# Designing a minibinder against an SNF2 family helicase

An exposed strand edge poses a particular chemical problem: its backbone can hydrogen bond to water as readily as to a partner, so a binder must also suit the surrounding side chains. Here those mix acidic, basic and nonpolar groups. The target is a superfamily II DNA/RNA helicase of the SNF2 family from Pseudomonadales, possibly just one domain of it.

Target sequence: MTVSAAESSSRNLLLRMKEGGFDFARIHAIDFYVVFPAQAPAQRAAQLFRGESLNTQVYLRANGSWYLQVSKVMHASHAEIDDFEHSLEALVLPFGGIADGWGVTQEPGTSCAESPGRF

Starting binder, 73 residues: MSARERYNIYLMEELIEAVKEGRVSHEEAEEFLERNPEVARAYFANRPDPFGRYLMPRGPNRAMEYIERVAAQ

Predicted starting complex, target first:
């Protein structure tokens, strides 16, 4: 149930993004979240995510939990998000990391900057 | 949207208000969301872009960050 419910919710969110005008033809920095019980394992796991399309941030939440945020520049497709989440889960598990979802910021209307008044 | 999704959204809205009013502690809210992951998922899956952000949480942590931010207002 939980895995199936999570997959269904992801599809619903992607549908809502489409209805809201999210530009799926562009790549976006998609944030993936991992929670750790301590700082050191989060920092060690962060070293696994090195590449031109990847950025990592380790931070402490107010409740005392340590987070790793892995941002990947990619398309917001169900398949690509699912594939990366699966890989992320496998890579962080030995460090005690638990995948905690994903998020993305919708960029401001770039099409407005390309309006007909701009040649 | 199903009746169950609408109910889960209602539960999340009530939880947020309860935390803001101090009727529910942050720890109690986190435990509720951990035991009921579909509540936060329904809420965030049906939110059109509040400040340009889309979120699909798995555990309670991202939802709790949201609650803490809005309750601090």
């Amino acid at each position: 149930m939980t895995v199936s419910a999570a997959e269904s919710s992801s599809r619903n969110l992607l549908l809502r993004m489409k209805e809201g005008g999210f530009d799926f033809a562009r790549i976006h920095a998609i944030d993936f979240y991992v929670v750790f019980p301590a700082q050191a394992p989060a920092q060690r796991a962060a070293q696994l995510f090195r590449g031109e399309s990847l950025n990592t941030q380790v931070y402490l939440r107010a409740n005392g939990s340590w987070y790793l945020q892995v941002s990947k520049v990619m398309h917001a497709s169900h398949a690509e998000i699912d594939d990366f989440e699966h890989s992320l889960e496998a890579l962080v598990l030995p460090f005690g990391g638990i995948a905690d979802g994903w998020g993305v910021t919708q960029e401001p209307g770039t099409s407005c900057a390309e309006s007909p008044g701009r040649f | 949207m199903s009746a169950r999704e609408r109910y889960n959204i209602y539960l999340m809205e009530e939880l947020i208000e309860a935390v803001k009013e101090g009727r529910v502690s942050h720890e109690e809210a986190e435990e509720f969301l951990e035991r009921n992951p579909e509540v936060a998922r329904a809420y965030f899956a049906n939110r059109p872009d509040p400040f340009g952000r889309y979120l699909m949480p798995r555990g309670p942590n991202r939802a709790m960050e949201y609650i803490e931010r809005v309750a601090a207002q």

The binder lays a short strand and its flanking loops along target residues Asp100 to Gln106, with helices making further contacts. All structures and binding outcomes here are predictions, with no experimental measurements behind them. Each variant is made from the running best and compared with it, and its substitutions are carried forward only if it comes out ahead.

## 1. Arg62Val

Binder Arg62, in the fourth helix, rests against target Tyr33 and Tyr67, with a hydrogen bond to Tyr59 and a backbone hydrogen bond to Tyr67. With valine here, the modelled interaction is essentially unchanged, and the starting design remains the running best.

Valine loses the bond to target Tyr59 but still touches Tyr33, and it and its neighbours form new backbone hydrogen bonds with target Asp100. These gains may offset the loss.

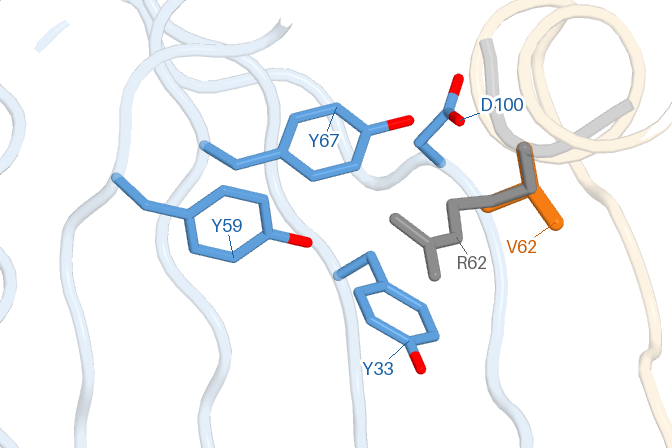
Arg62Val, with the old side chain in gray, the new one in orange, and target Tyr33, Tyr59, Tyr67 and Asp100 in blue. These views use one predicted model apiece and draw its polar contacts as dashes; some don't hold up in repeat predictions, and the text doesn't count them.

## 2. Gly52Ser

Gly52, in the loop before the binder's strand, pairs its backbone with that of target Gln106. The serine variant comes out behind in the prediction.

That hydrogen bond disappears, and serine only grazes target Val104 and Thr105. Glycine can adopt backbone angles that are costly for other residues, and the pairing may depend on this freedom.

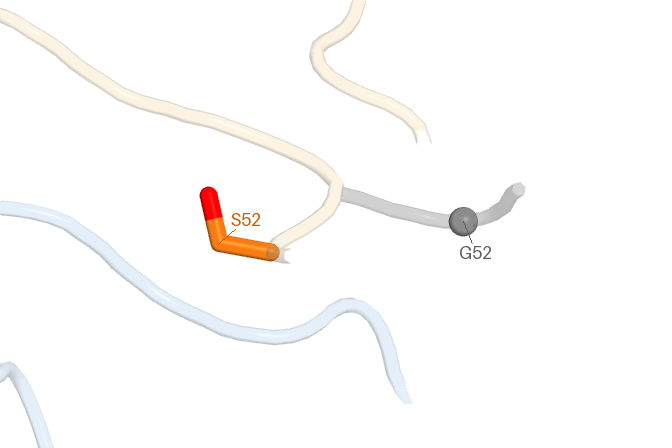
Gly52Ser, with the old binder laid onto the new pose and no target residue near enough to draw.

## 3. Leu55Gln

Leu55, on the binder's strand, makes only glancing contact with target Leu13, Tyr33, Trp102 and Gly103. Glutamine makes the modelled interaction stronger, and this variant becomes the running best.

Gln55 itself hardly touches the target, so its own contacts do not explain the gain. Elsewhere, binder Asn61 gains a hydrogen bond to target Asp100, and binder Arg62 trades its bond to target Tyr59 for one to Tyr67. The benefit may be indirect.

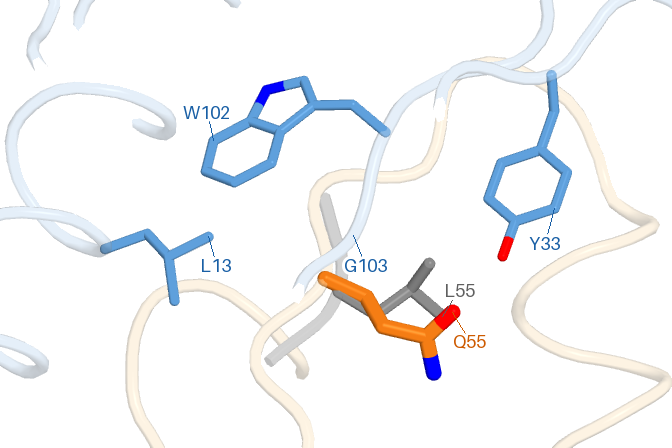
Leu55Gln beside target Leu13, Tyr33, Trp102 and Gly103.

## 4. Arg62Val

With Gln55 in place, binder Arg62 lies against target Tyr33 and Tyr67 and hydrogen bonds to the latter. This time valine weakens the modelled interaction, so arginine stays.

Val62 contacts only target Tyr33, and the compensating bonds to Asp100 seen in variant 1 do not appear. That may be why the same substitution fares differently in a nearly identical binder.

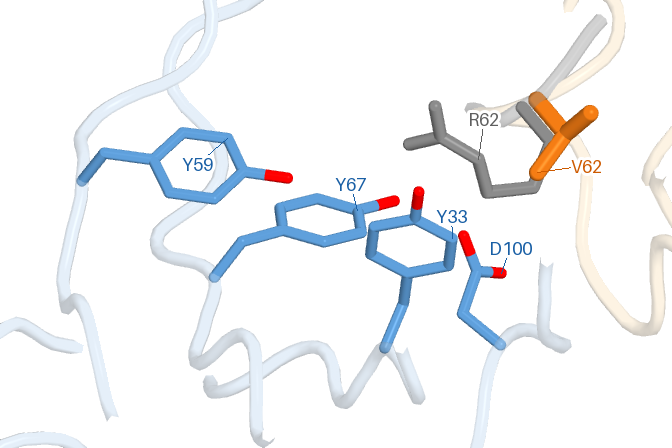
Arg62Val among target Tyr33, Tyr59, Tyr67 and Asp100.

## 5. Pro57Asn

Pro57 ends the binder's strand and just brushes target Asp100 and Gly101. The asparagine variant falls far behind in the prediction.

The binder can no longer be placed reliably on the target. Proline's ring restricts the backbone, so it plausibly holds the strand and the following loop in shape despite touching so little.

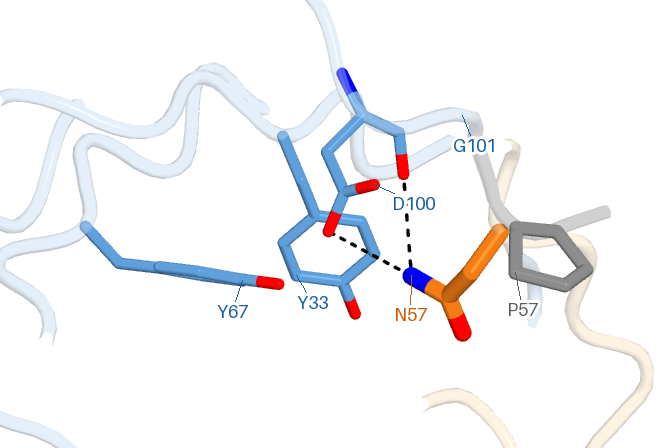
Pro57Asn near target Tyr33, Tyr67, Asp100 and Gly101.

## 6. Arg58Lys

Binder Arg58, in the loop after the strand, forms salt bridges with target Glu85 and Glu89. It also lies along target Ala99 to Gly101 and pairs backbones with Asp100. Lysine comes out about level in the prediction and is not adopted.

Lys58 keeps the bridge to target Glu89 and the backbone pairing, but loses Glu85 and Gly101. A long, positive side chain reaching Glu89 appears to be sufficient.

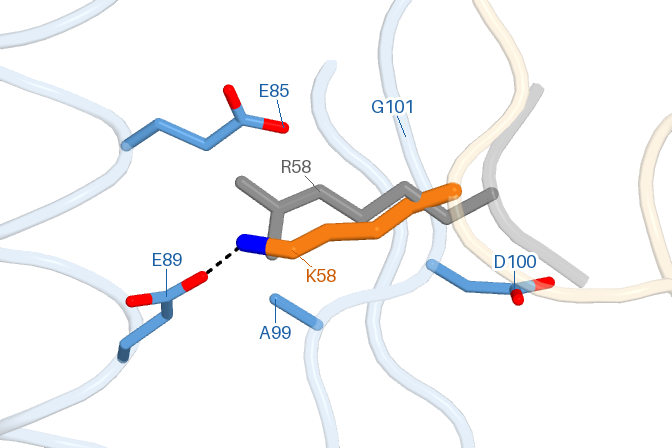
Arg58Lys with target Glu85, Glu89, Ala99, Asp100 and Gly101.

## 7. Ala45Gln

Ala45, in the binder's third helix, sits against target Ser9. The modelled interaction gets weaker with glutamine.

Gln45 hydrogen bonds to the backbone of target Ser9 and reaches Leu13. However, binder Tyr54 loses its hydrogen bond to target Gln106, and binder Arg58 its backbone pairing with target Asp100. The larger side chain may win local contacts by nudging the strand out of position.

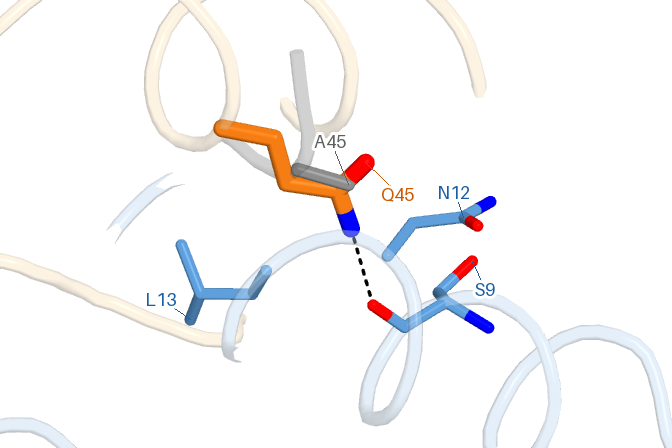
Ala45Gln facing target Ser9, Asn12 and Leu13.

## 8. Arg58Lys and Arg62Ile

Binder Arg58 bridges to target Glu85 and Glu89, while binder Arg62 contacts target Tyr33 and Tyr67. Replacing them with lysine and isoleucine leaves the prediction about where it was, and the running best stands.

Lys58 again holds target Glu89, and Ile62 settles against target Tyr33 and Gly101. Since Arg58Lys alone is neutral, isoleucine seems tolerated here, perhaps because it offers more nonpolar surface than valine.

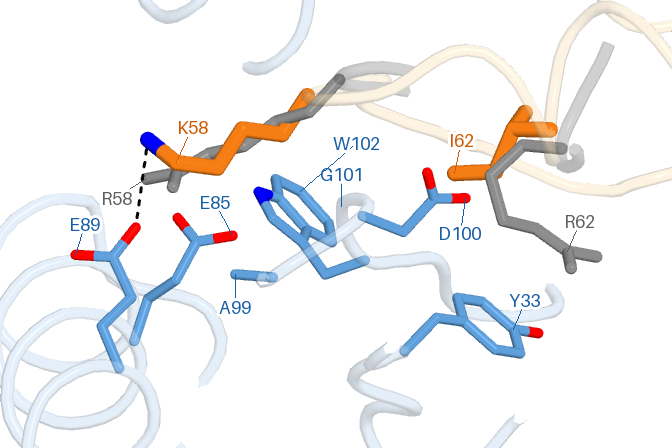
Arg58Lys and Arg62Ile with target residues including Tyr33, Glu85, Glu89, Asp100 and Gly101.

## 9. Arg58Val

Valine now replaces binder Arg58, the loop residue that engages target Glu85, Glu89 and the Asp100 backbone. The modelled interaction gets much weaker.

Val58 merely touches target Asp100, with no salt bridge or backbone pairing. Set beside the lysine result, this suggests that charge and reach matter, although valine's branching near the backbone could also distort the loop.

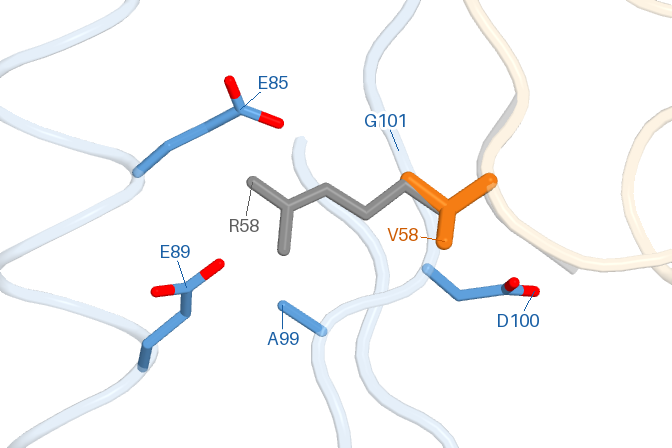
Arg58Val beside target Glu85, Glu89, Ala99, Asp100 and Gly101.

## 10. Asn46Phe and Arg58Lys

Asn46, in the binder's third helix, has a backbone hydrogen bond with target Arg16, and binder Arg58 pairs with target Glu85 and Glu89. With phenylalanine and lysine, the variant comes out ahead in the prediction, and both substitutions enter the running best.

Phe46 leans on target Asn12, while target Arg16 gains hydrogen bonds to the backbone at binder Phe44 and Arg47 and contact with binder Tyr54. Lys58 retains the bridge to target Glu89. Because Arg58Lys alone makes little difference, Phe46 is the likelier source of the gain, possibly by seating its helix better.

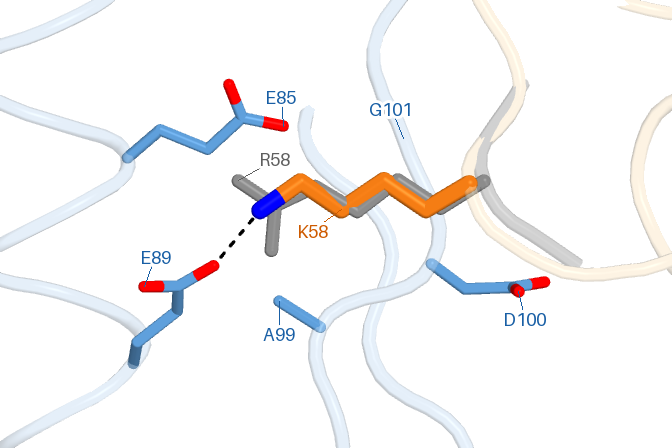
Arg58Lys near target Glu85, Glu89, Ala99, Asp100 and Gly101.

## 11. Ala45Asn and Phe46Pro

Binder Ala45 touches target Ser9 and has a backbone hydrogen bond with Arg16, while binder Phe46 covers target Asn12. Asparagine and proline at these positions put the variant far behind in the prediction.

No trustworthy bound arrangement emerges. Proline lacks the backbone NH used in helical hydrogen bonding and may deform the third helix, but crowding by Asn45 could also contribute.

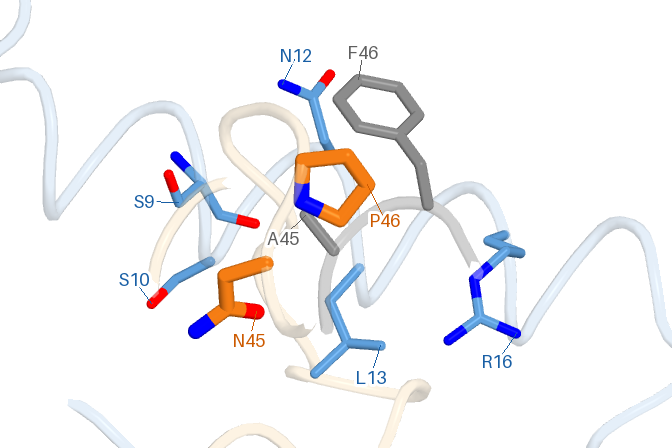
Ala45Asn and Phe46Pro laid onto the earlier design's pose, near target Ser9, Asn12, Leu13 and Arg16.

## 12. Asn61Gly

Asn61, early in the binder's fourth helix, hydrogen bonds to target Arg61, Asn63 and Asp100 and touches Tyr67. The modelled interaction gets stronger with glycine, which joins the running best.

Gly61 makes only a backbone hydrogen bond to target Asp100. Binder Gly59, however, now pairs backbones with that same aspartate, and binder Glu30 gains a salt bridge to target Arg61. Removing even a well-connected side chain may let its surroundings fit better.

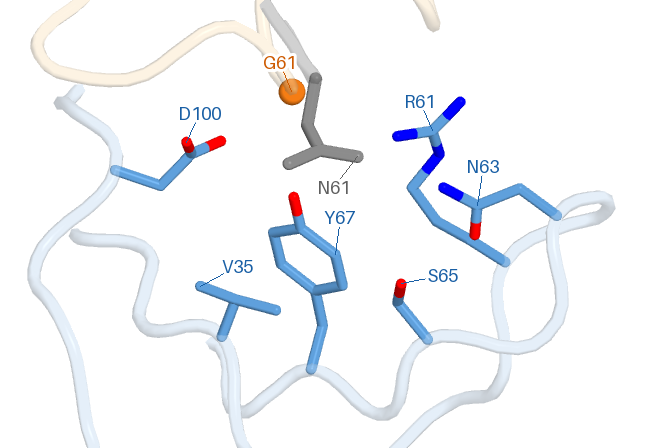
Asn61Gly among target Val35, Arg61, Asn63, Ser65, Tyr67 and Asp100.

## 13. Arg53Gln and Pro57Gly

On the binder's strand, Arg53 forms a salt bridge with target Asp31, hydrogen bonds to Tyr33 and Thr105, and runs along Gly103 to Thr105. Binder Pro57 skims target Asp100 and Gly101. Changing them to glutamine and glycine makes the modelled interaction far weaker.

The binder's placement is too uncertain to read contacts from. Lost charge and a looser backbone are both plausible causes, and this variant cannot separate them.

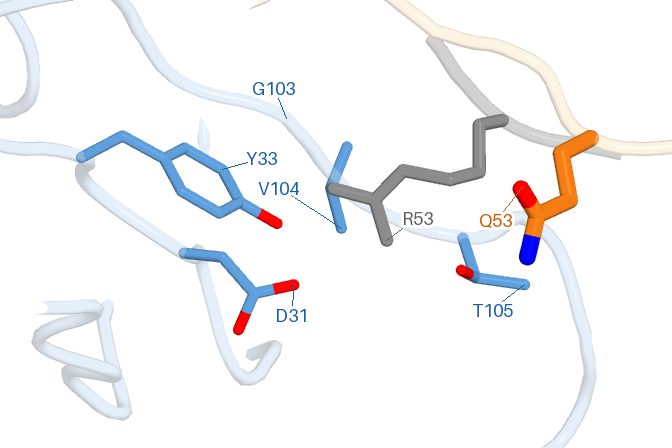
Arg53Gln laid onto the earlier design's pose, with target Asp31, Tyr33, Gly103, Val104 and Thr105.

## 14. Met64Ala

Met64, in the binder's fourth helix, scarcely reaches target Arg61. Alanine makes no appreciable difference to the prediction, so methionine stays.

Ala64 has the same marginal contact, and although some contacts shift elsewhere, this side chain probably contributes little to the interface.

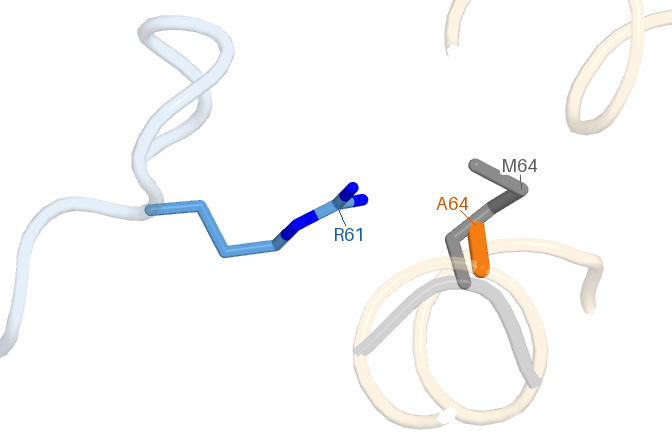
Met64Ala near target Arg61.

## 15. Arg62Glu

In the running best, binder Arg62 touches target Tyr33 and Gly101, hydrogen bonds to Tyr59, and meets Asp100 through a salt bridge and a backbone hydrogen bond. Glutamate comes out far behind in the prediction.

There is no dependable model of the complex. The charge reversal would put a carboxylate beside target Asp100, so repulsion is a likely cause, consistent with the milder effects of valine and isoleucine earlier.

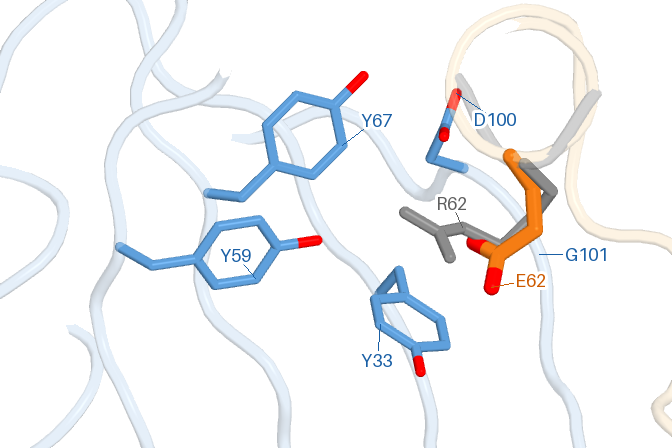
Arg62Glu laid onto the earlier design's pose, with target Tyr33, Tyr59, Tyr67, Asp100 and Gly101.

## 16. Ala45Met and Arg62Lys

Binder Ala45 contacts target Ser9 and Arg16, and binder Arg62 engages target Tyr33, Tyr59, Asp100 and Gly101. With methionine and lysine, the modelled interaction weakens greatly.

Met45 reaches target Asn12, while binder Phe46 loses that contact and binder Phe44 loses its bond to target Arg16. Lys62 keeps much of arginine's network but lacks the salt bridge to target Asp100. Crowding at binder position 45 would echo variant 7, though either substitution could be responsible.

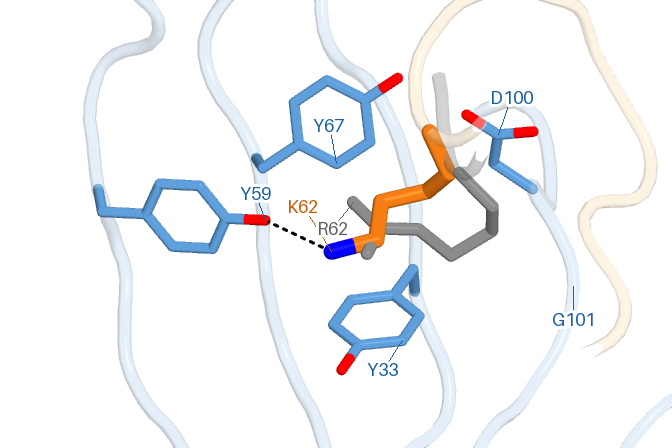
Arg62Lys among target Tyr33, Tyr59, Tyr67, Asp100 and Gly101.

## 17. Tyr54Phe and Arg62Tyr

Tyr54, on the binder's strand, nestles among target Leu13, Arg16, Met17 and Phe22, pairs backbones with Val104 and hydrogen bonds to Gln106. Binder Arg62 links target Tyr33, Tyr59 and Asp100. The variant with phenylalanine and tyrosine comes out behind in the prediction.

Phe54 preserves most of the packing but, lacking a hydroxyl, loses the bond to target Gln106. Tyr62 makes only faint contact with target Asp100. Either loss might account for the result.

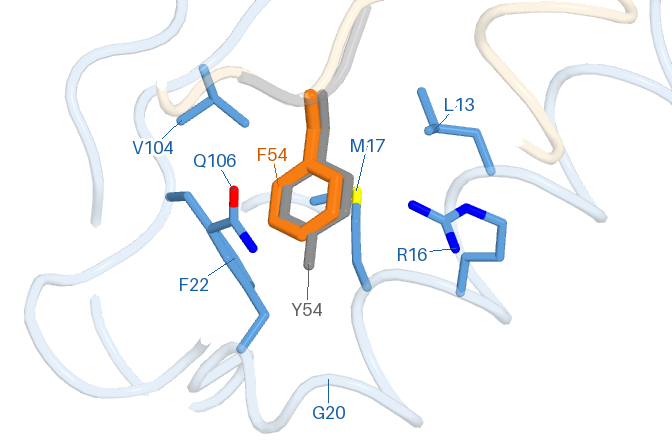
Tyr54Phe with target Leu13, Arg16, Met17, Phe22, Val104 and Gln106.

## What this target wants from a binder

The overall best is variant 12, which carries Asn46Phe, Leu55Gln, Arg58Lys and Asn61Gly. It comes out far ahead of the starting design in the prediction, and its interface is modelled with confidence.

Final sequence: MSARERYNIYLMEELIEAVKEGRVSHEEAEEFLERNPEVARAYFAFRPDPFGRYQMPKGPGRAMEYIERVAAQ

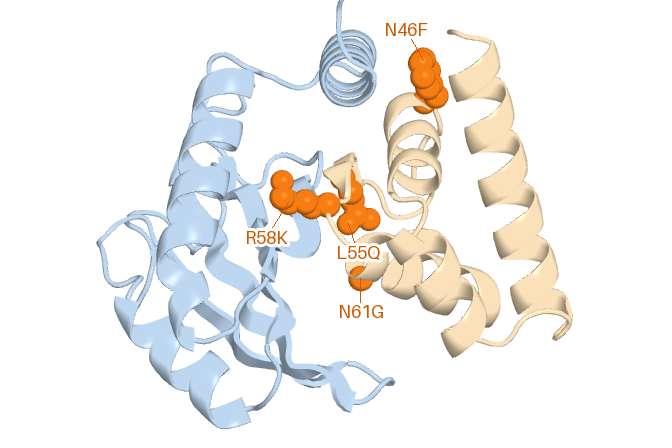
The final complex, with the target in pale blue, the binder in pale orange and the side chains that differ from the start as orange spheres.

The predictions favor a binder whose residues 52 to 59 pair their backbone with the target's edge from Asp100 to Gln106. Along that binder segment, Tyr54 and Met56 supply nonpolar packing around target Leu13, Arg53 meets target Asp31, and lysine or arginine at 58 reaches target Glu89. Binder Gly52 and Pro57 seem to support the segment's shape, and glutamine is preferred to leucine at 55.

In the binder's helices, the predictions favor a small residue at 45, probably phenylalanine at 46, and glycine at 61. Arginine at 62 suits the target's tyrosines and Asp100, although nonpolar replacements are sometimes tolerated. Binder Glu30, Glu65 and Glu68 gather around target Arg61, but their importance is untested.

The changes to avoid in the binder, as modelled, are a negative charge at 62, a short uncharged side chain at 58, extra bulk at 45, and replacement of Gly52 or Pro57. Proline at 46 and loss of Arg53 or the Tyr54 hydroxyl are also suspect, though each appears only alongside another substitution.